The target is ribosomal RNA large subunit methyltransferase H from Burkholderiales.

Target sequence: MKLWLLAVGQRMPRWVDEAYADYAKRLPPETPLLLKEIKAEARSSSISAEAVMEREAQRIEAAVPAGARLVTLDERGQRLTTAALAEALQHWRQEGRDVALVIGGADGLAPRLKQKADTLLRLSDLTLPHGLVRVLLAEQLYRAHSLLSGHPYHRA

Starting minibinder sequence: DEEEDLKRIAKMIQDYEESGDIEDIKEVIKELKKLAEKYKNDEELREILEHLIKIFEKALERMESY

The predicted pose of the binder on its target:
């Protein structure tokens, strides 16, 4: 099965791209982490945050692989611990469906997509720049994999 | 106090992302370490702060190798 990271935002700073790639490459070939960058909607004072989020949601939906489990990040979601994510990762591998992990833009993710999600995860209580969110998620996925495989990384 | 600390570190991280300055990332790491110690008894917050420290220390290491 494949993990698809659908992240709103293109042309990230080099350090973001490098950090993300470093963690993504550490995942096993059976469960690769594949990035799909989603074009962010241009913001202006005349466009509501809700309209921005909905336009981005349409682009995200078009990018979701057929039959994939939809997982979104939301501050009201399940708390993401290494153990909880490891359990989820093990379950997803056993189920065999691809998983689409969705990171919204600067205004967040359209409520419509969150309502469609099979799972809501809460990454942290911090308000993080959206480029960093993709790096943190990749690091957390590798840490969860390390726990499942017994690799000492998860303890560091 | 906690909310103010979290707003401050989020601002510092955002400033680093905009500047790309090696001194800014060093200040981010320094502040993250102070907060991880300050909130060491809040396991959820400490864990995420430690993950962020690891991420930024790796980023700094890459910048210093250029």
């Amino acid at each position: 099965m494949k993990l698809w990271l659908l992240a709103v935002g293109q042309r990230m700073p080099r350090w973001v791209d490098e950090a993300y790639a470093d963690y993504a490459k550490r995942l096993p070939p059976e469960t690769p982490l594949l990035l799909k960058e989603i074009k962010a909607e241009a913001r202006s004072s005349s466009i509501s945050a809700e309209a921005v989020m909905e336009r981005e949601a349409q682009r995200i939906e078009a990018a979701v692989p057929a039959g994939a489990r939809l997982v979104t990040l939301d501050e009201r979601g399940q708390r993401l611990t290494t153990a909880a994510l490891a359990e989820a990762l093990q379950h997803w591998r056993q189920e065999g469906r691809d998983v689409a992990l969705v990171i919204g833009g600067a205004d967040g993710l359209a409520p419509r997509l969150k309502q469609k999600a099979d799972t809501l995860l809460r990454l942290s209580d911090l308000t993080l720049p959206h480029g960093l969110v993709r790096v943190l998620l990749a690091e957390q996925l590798y840490r969860a994999h390390s726990l499942l495989s017994g690799h000492p990384y998860h303890r560091a | 106090d906690e909310e103010e600390d979290l707003k401050r570190i989020a601002k510092m991280i955002q400033d680093y992302e905009e500047s790309g300055d090696i001194e800014d990332i060093k200040e981010v790491i320094k502040e993250l370490k102070k907060l991880a110690e300050k909130y060491k008894n809040d396991e959820e917050l400490r864990e995420i702060l430690e993950h962020l420290i690891k991420i930024f220390e790796k980023a700094l290491e890459r910048m210093e190798s250029y």

All structures and outcomes here are computational predictions, with no binding measured at the bench.

## Round 1: Ala10Val

Ala10Val, in the binder's first helix, makes no appreciable difference in silico. Alanine only grazes the target's Thr127, and the larger valine does no more. The starting sequence remains the working design.

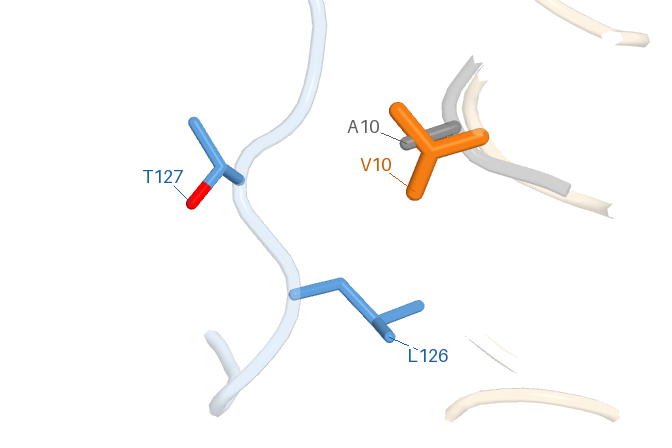
Ala10Val near target Leu126 and Thr127, with the old side chain in gray, the new in orange and target residues in blue. These views use one predicted model apiece and draw its polar contacts as dashes; the discussion ignores those that don't recur across predictions.

## Round 2: Leu52Gln

Leu52Gln, in the third helix, is computed to be strongly unfavorable. Leucine rests against the target's Leu132, whereas the glutamine variant yields no reliable model of the complex. A polar amide probably fits poorly on this hydrocarbon surface, and the leucine stays.

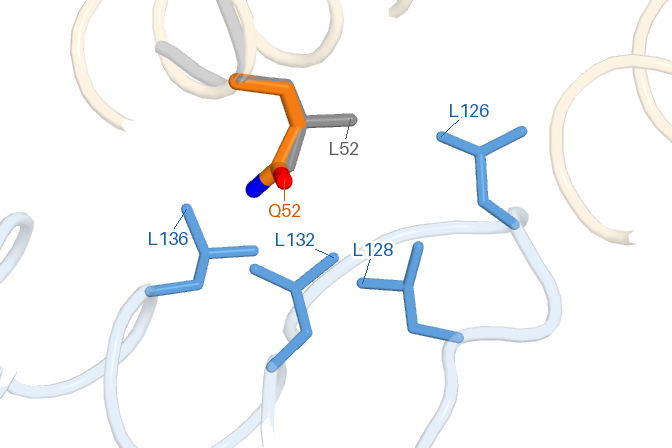
Leu52Gln, overlaid on the earlier pose, with target Leu128, Leu132 and Leu136.

## Round 3: Gly20Ser

Gly20Ser outperforms the working design in silico and is carried forward. This loop glycine has no consistent partner, while serine brushes the target's Pro13 and Trp15. Elsewhere, binder Glu17 gains hydrogen bonds to the backbone of target Gly131 and Leu132, and binder Tyr66 meets target Arg14, though binder Lys54 loses a hydrogen bond. The benefit may therefore be indirect, arising from how the first helix settles.

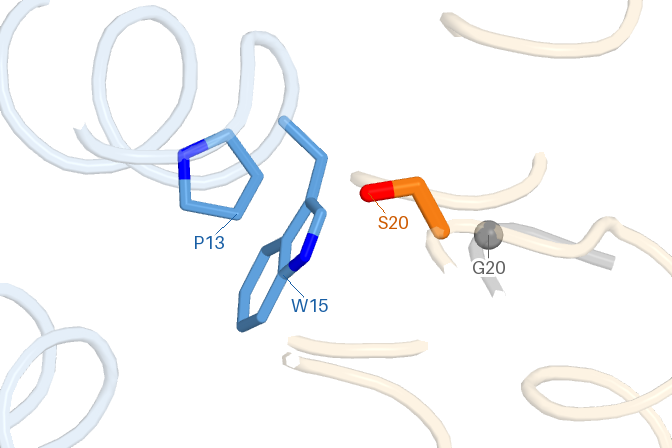
Gly20Ser beside target Pro13 and Trp15.

## Round 4: Lys58Tyr

Lys58Tyr, in the third helix, underperforms and is dropped. Lysine scarcely reaches the target's Asp22, while tyrosine hydrogen-bonds to it and lies against Ala19. However, binder Glu17 loses its bonds to the target backbone, and binder Ile13 parts from target Leu132. The gains along one helix seem to come at the other's expense.

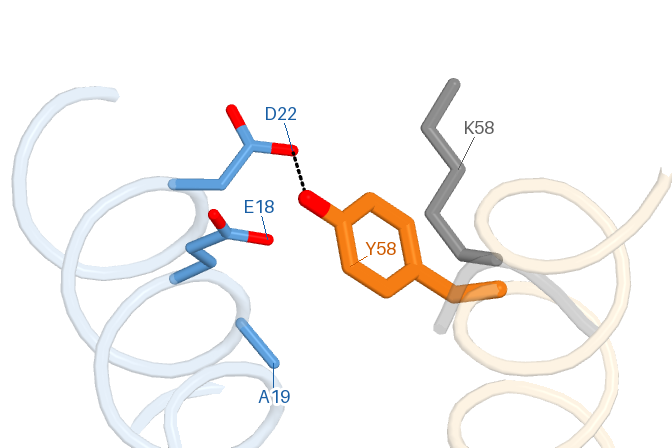
Lys58Tyr with target Glu18, Ala19 and Asp22.

## Round 5: Leu6Val

With Leu6Val, the computed outcome is essentially unchanged. Both side chains reach from the first helix to the target's Leu126, suggesting that a shorter aliphatic group suffices here. The working design keeps leucine.

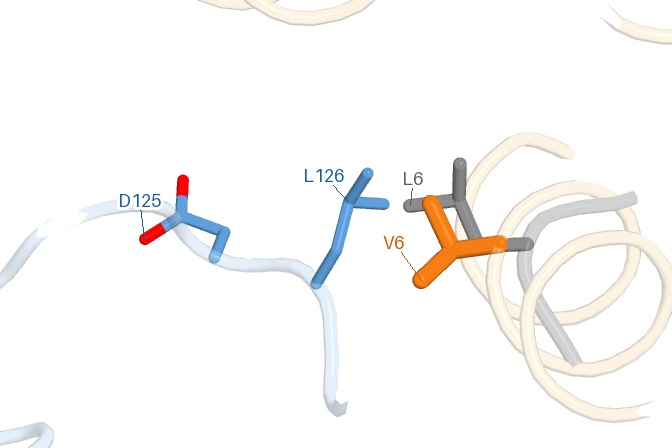
Leu6Val next to target Asp125 and Leu126.

## Round 6: Phe56Arg

Phe56Arg underperforms by a wide margin and is discarded. The phenylalanine, on the third helix, lies against the target's Trp15 and Leu132; with arginine, the binder cannot be placed with confidence. The likely cost is twofold, since an aromatic contact disappears and a charge enters nonpolar surroundings.

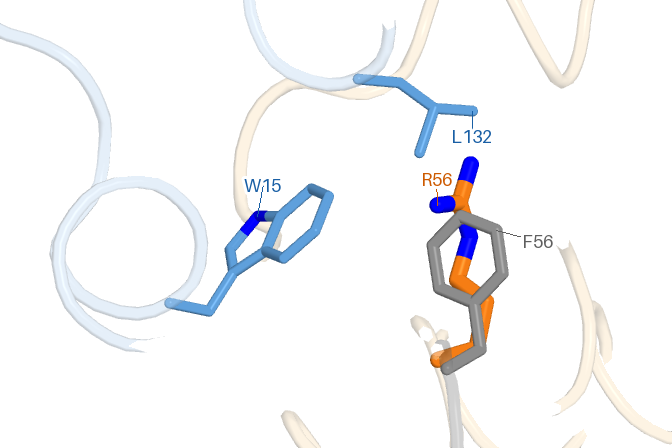
Phe56Arg, overlaid on the earlier pose, with target Trp15 and Leu132.

## Round 7: Arg62Tyr/Tyr66Phe

The pair Arg62Tyr/Tyr66Phe, at the binder's C-terminal end, is computed to be unfavorable and is not kept. Tyr62 touches the target's Arg14 and Glu18 but cannot replace arginine's salt bridge to Asp22. Phe66 lacks the hydroxyl that bonded to target Glu18 and only skims Arg14. Binder Glu17 also loses its bonds to the target backbone. Weaker pairing with the acidic residues is a plausible cause, though the two edits cannot be judged separately.

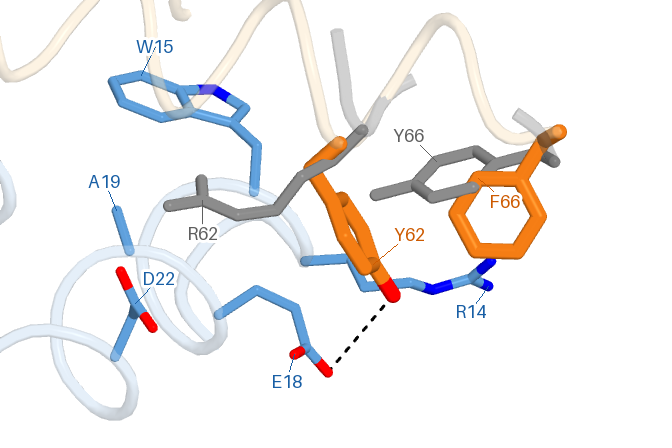
Arg62Tyr/Tyr66Phe with target Arg14, Glu18 and Asp22.

## Round 8: His51Thr

His51Thr, in the third helix, is computed to be favorable and joins the working design. Histidine hydrogen-bonds to the target's Gln140 and Arg143, while threonine gives up those bonds and sits against Glu139. The contacts do not readily explain the gain, although the smaller side chain may be easier to accommodate.

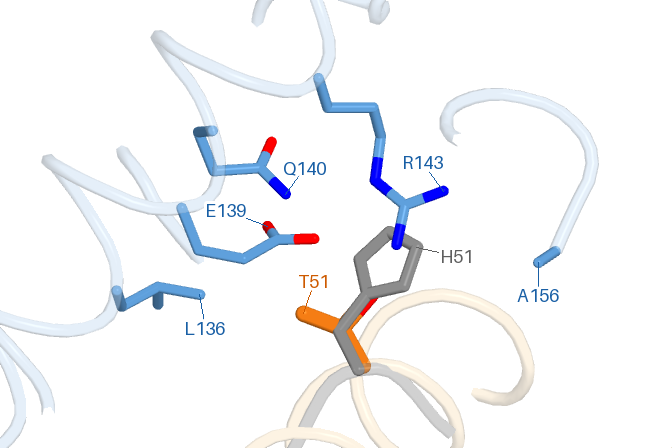
His51Thr with target Glu139, Gln140 and Arg143.

## Round 9: Gln14Leu/Glu44Ile

Gln14Leu/Glu44Ile greatly underperforms, so neither edit is retained. On the first helix, leucine makes fuller contact with the target's Pro129 than glutamine did. On the third, isoleucine trades a salt bridge with target Arg79 for nonpolar contact with Arg79 and Thr81. Binder Asp42 takes over the bridge, but binder Ile55 leaves target Leu136 and binder Glu17 loses its bond to the Leu132 backbone. This wider rearrangement may be the cost, and it cannot be assigned to either edit alone.

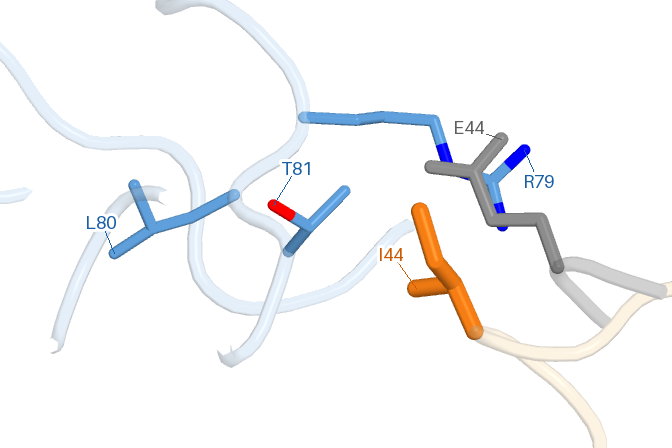
The Glu44Ile edit with target Arg79, Leu80 and Thr81.

## Round 10: Tyr66Arg

Tyr66Arg, at the last residue of the binder, outperforms the working design and is adopted. The tyrosine's hydrogen bond to target Glu18 becomes a salt bridge, and contact with target Arg14 persists. The new charge pair apparently outweighs any repulsion between the two arginines.

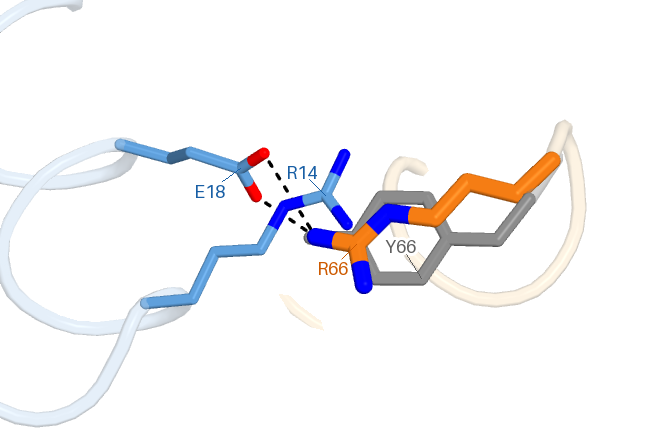
Tyr66Arg beside target Arg14 and Glu18.

## Round 11: Arg62Lys

Arg62Lys is computed to be unfavorable, and arginine stays. Arg62 leans on the target's Glu18 and forms a salt bridge with Asp22, whereas lysine makes only glancing contact with either. Positive charge alone thus seems insufficient. Arginine's reach and broad guanidinium group probably matter, consistent with the tyrosine variant in round 7.

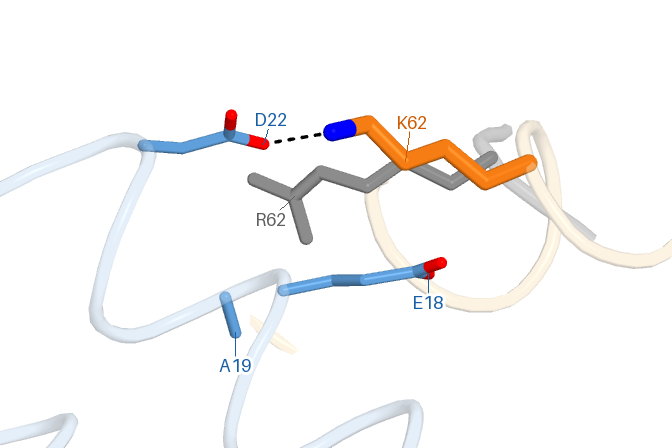
Arg62Lys with target Glu18, Ala19 and Asp22.

## Round 12: Leu52Ile/Lys54Met

Together, the third-helix edits Leu52Ile/Lys54Met outperform in silico, and both are carried forward. Isoleucine keeps the contact with target Leu132 and adds Leu128, preserving the nonpolar character that glutamine lacked. Methionine removes a positive charge near target Arg143 and lies against Glu139 instead of Tyr153. Binder Gln14 also settles onto target Pro129. Better packing, less repulsion or both could account for the gain.

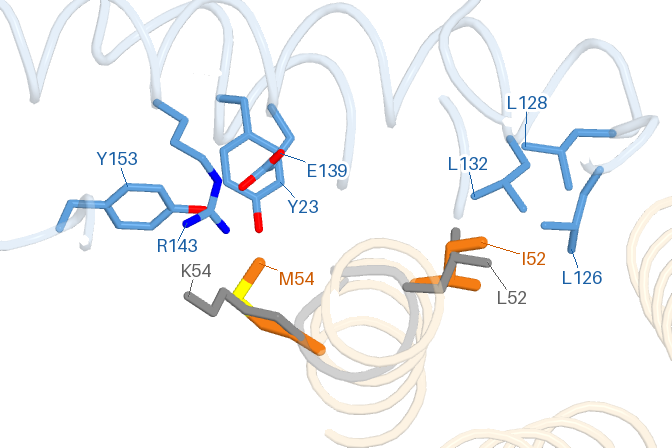
Leu52Ile/Lys54Met with target Leu128, Leu132, Glu139, Arg143 and Tyr153.

## Round 13: Met12Lys

Met12Lys is neutral in silico. Neither side chain at this first-helix position engages the target consistently, which probably explains why the added charge matters so little. Methionine is retained.

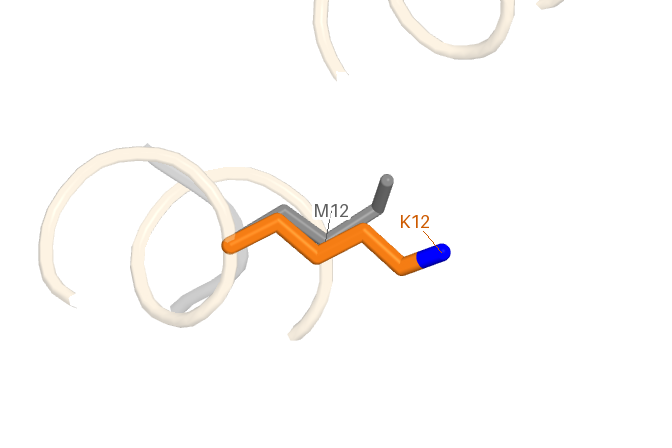
Met12Lys, with no target residue near enough to be shown.

## Round 14: Ile13Tyr

Ile13Tyr, in the first helix, underperforms and is set aside. Isoleucine fits against the target's Pro129 and Leu132. Tyrosine keeps Pro129 and hydrogen-bonds to Trp15 but gives up Leu132, while binder Gln14 leaves Pro129 and binder Glu17 loses its bonds to the target backbone. The ring may be too bulky for the helix to sit as before.

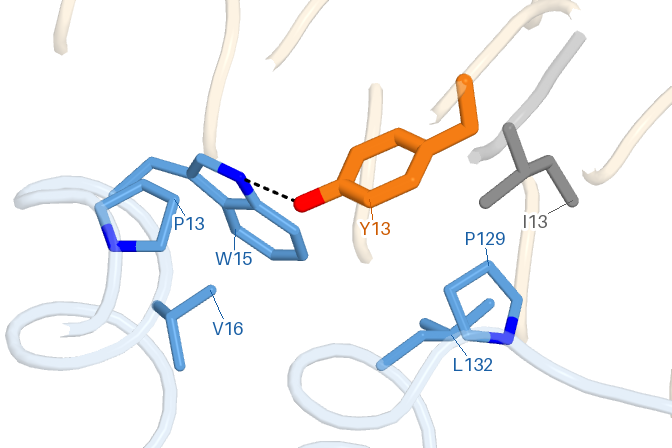
Ile13Tyr with target Trp15, Pro129 and Leu132.

## Round 15: Ala59Val/Met63Ile

Ala59Val/Met63Ile, late in the third helix, is computed to be favorable, and both edits enter the working design. Valine touches the target's Trp15, as alanine did, but offers the indole ring more nonpolar surface. Position 63 has no lasting target contact before or after. A snugger fit at Trp15 is plausible, but no new contact appears and an indirect effect of Ile63 remains possible.

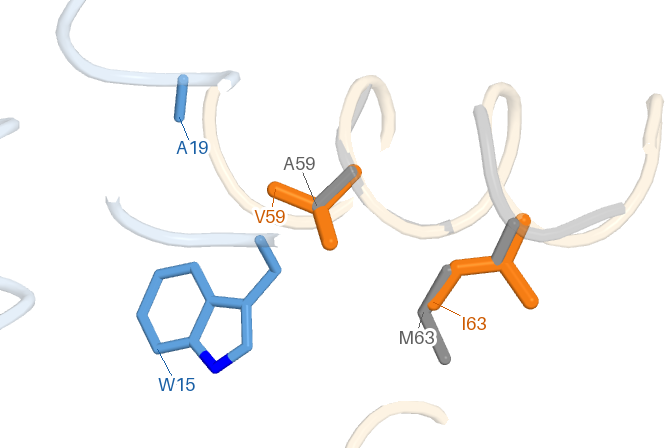
Ala59Val/Met63Ile near target Trp15 and Ala19.

## Round 16: Glu44Ala

Glu44Ala leaves the prediction about where it was, and glutamate is kept. Alanine forfeits the salt bridge to target Arg79 and hardly reaches that residue. The bridge therefore appears dispensable, and its loss alone is unlikely to explain the large setback in round 9.

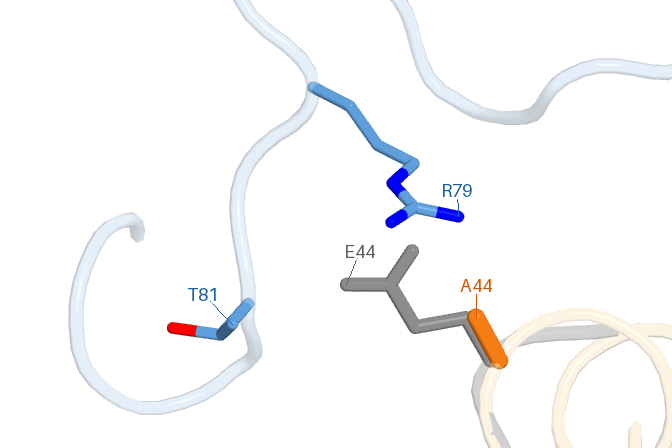
Glu44Ala with target Arg79 and Thr81.

## Round 17: Glu17Gln/Val59Asp

Glu17Gln/Val59Asp is computed to be unfavorable, leaving the working design unchanged. Glutamine preserves the hydrogen bonds to the backbone of target Gly131 and Leu132, although its packing shifts from Pro129 toward Pro13. Aspartate still touches target Trp15, but puts a charge where a nonpolar group sat. Shedding water from that carboxylate is a likely penalty, though the glutamine may also contribute.

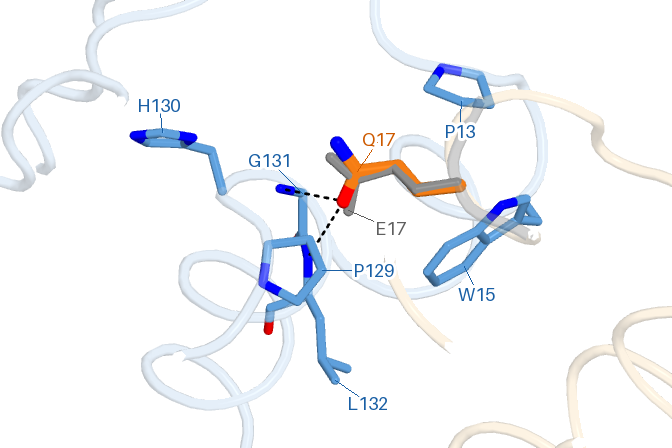
The Glu17Gln edit with target Pro13, Trp15, Pro129, Gly131 and Leu132.

## The final design

The best design overall is the one reached in round 15, carrying Gly20Ser/His51Thr/Leu52Ile/Lys54Met/Ala59Val/Met63Ile/Tyr66Arg. It far outperforms the starting sequence in silico, and its interface is modelled with confidence.

Final sequence: DEEEDLKRIAKMIQDYEESSDIEDIKEVIKELKKLAEKYKNDEELREILETIIMIFEKVLERIESR

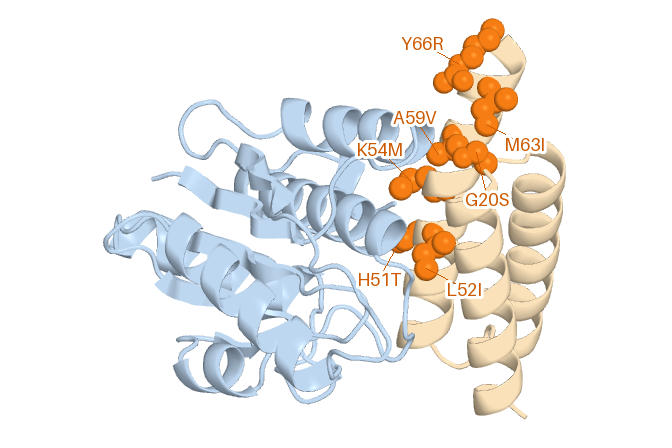
The final complex, with the target in pale blue, the binder in pale orange and side chains that differ from the start as orange spheres.

## What the target wants from a binder

The predictions favor a nonpolar center covering the target's Trp15, Leu128, Pro129, Leu132, Val135 and Leu136. The binder supplies it with aliphatic side chains at 13, 48, 52, 55 and 59 and phenylalanine at 56, although 48 and 55 were never varied. Glutamine at 52 and arginine at 56 are especially costly, and tyrosine at 13 and probably aspartate at 59 are also best avoided.

Around this center, the favored design has arginines at binder positions 62 and 66, pairing with target Asp22 and Glu18; lysine is a poorer substitute at 62. Uncharged Thr51 and Met54 lie against target Glu139, and serine is preferred to glycine at 20. Binder Glu17 hydrogen-bonds to the backbone of target Gly131 and Leu132, an arrangement lost in several underperforming variants, including those with tyrosine at 13 or 58. Binder positions 6, 10, 12 and 44 tolerate the single edits tried. Across these models, a new contact is of little value when it displaces those already holding the first helix in place.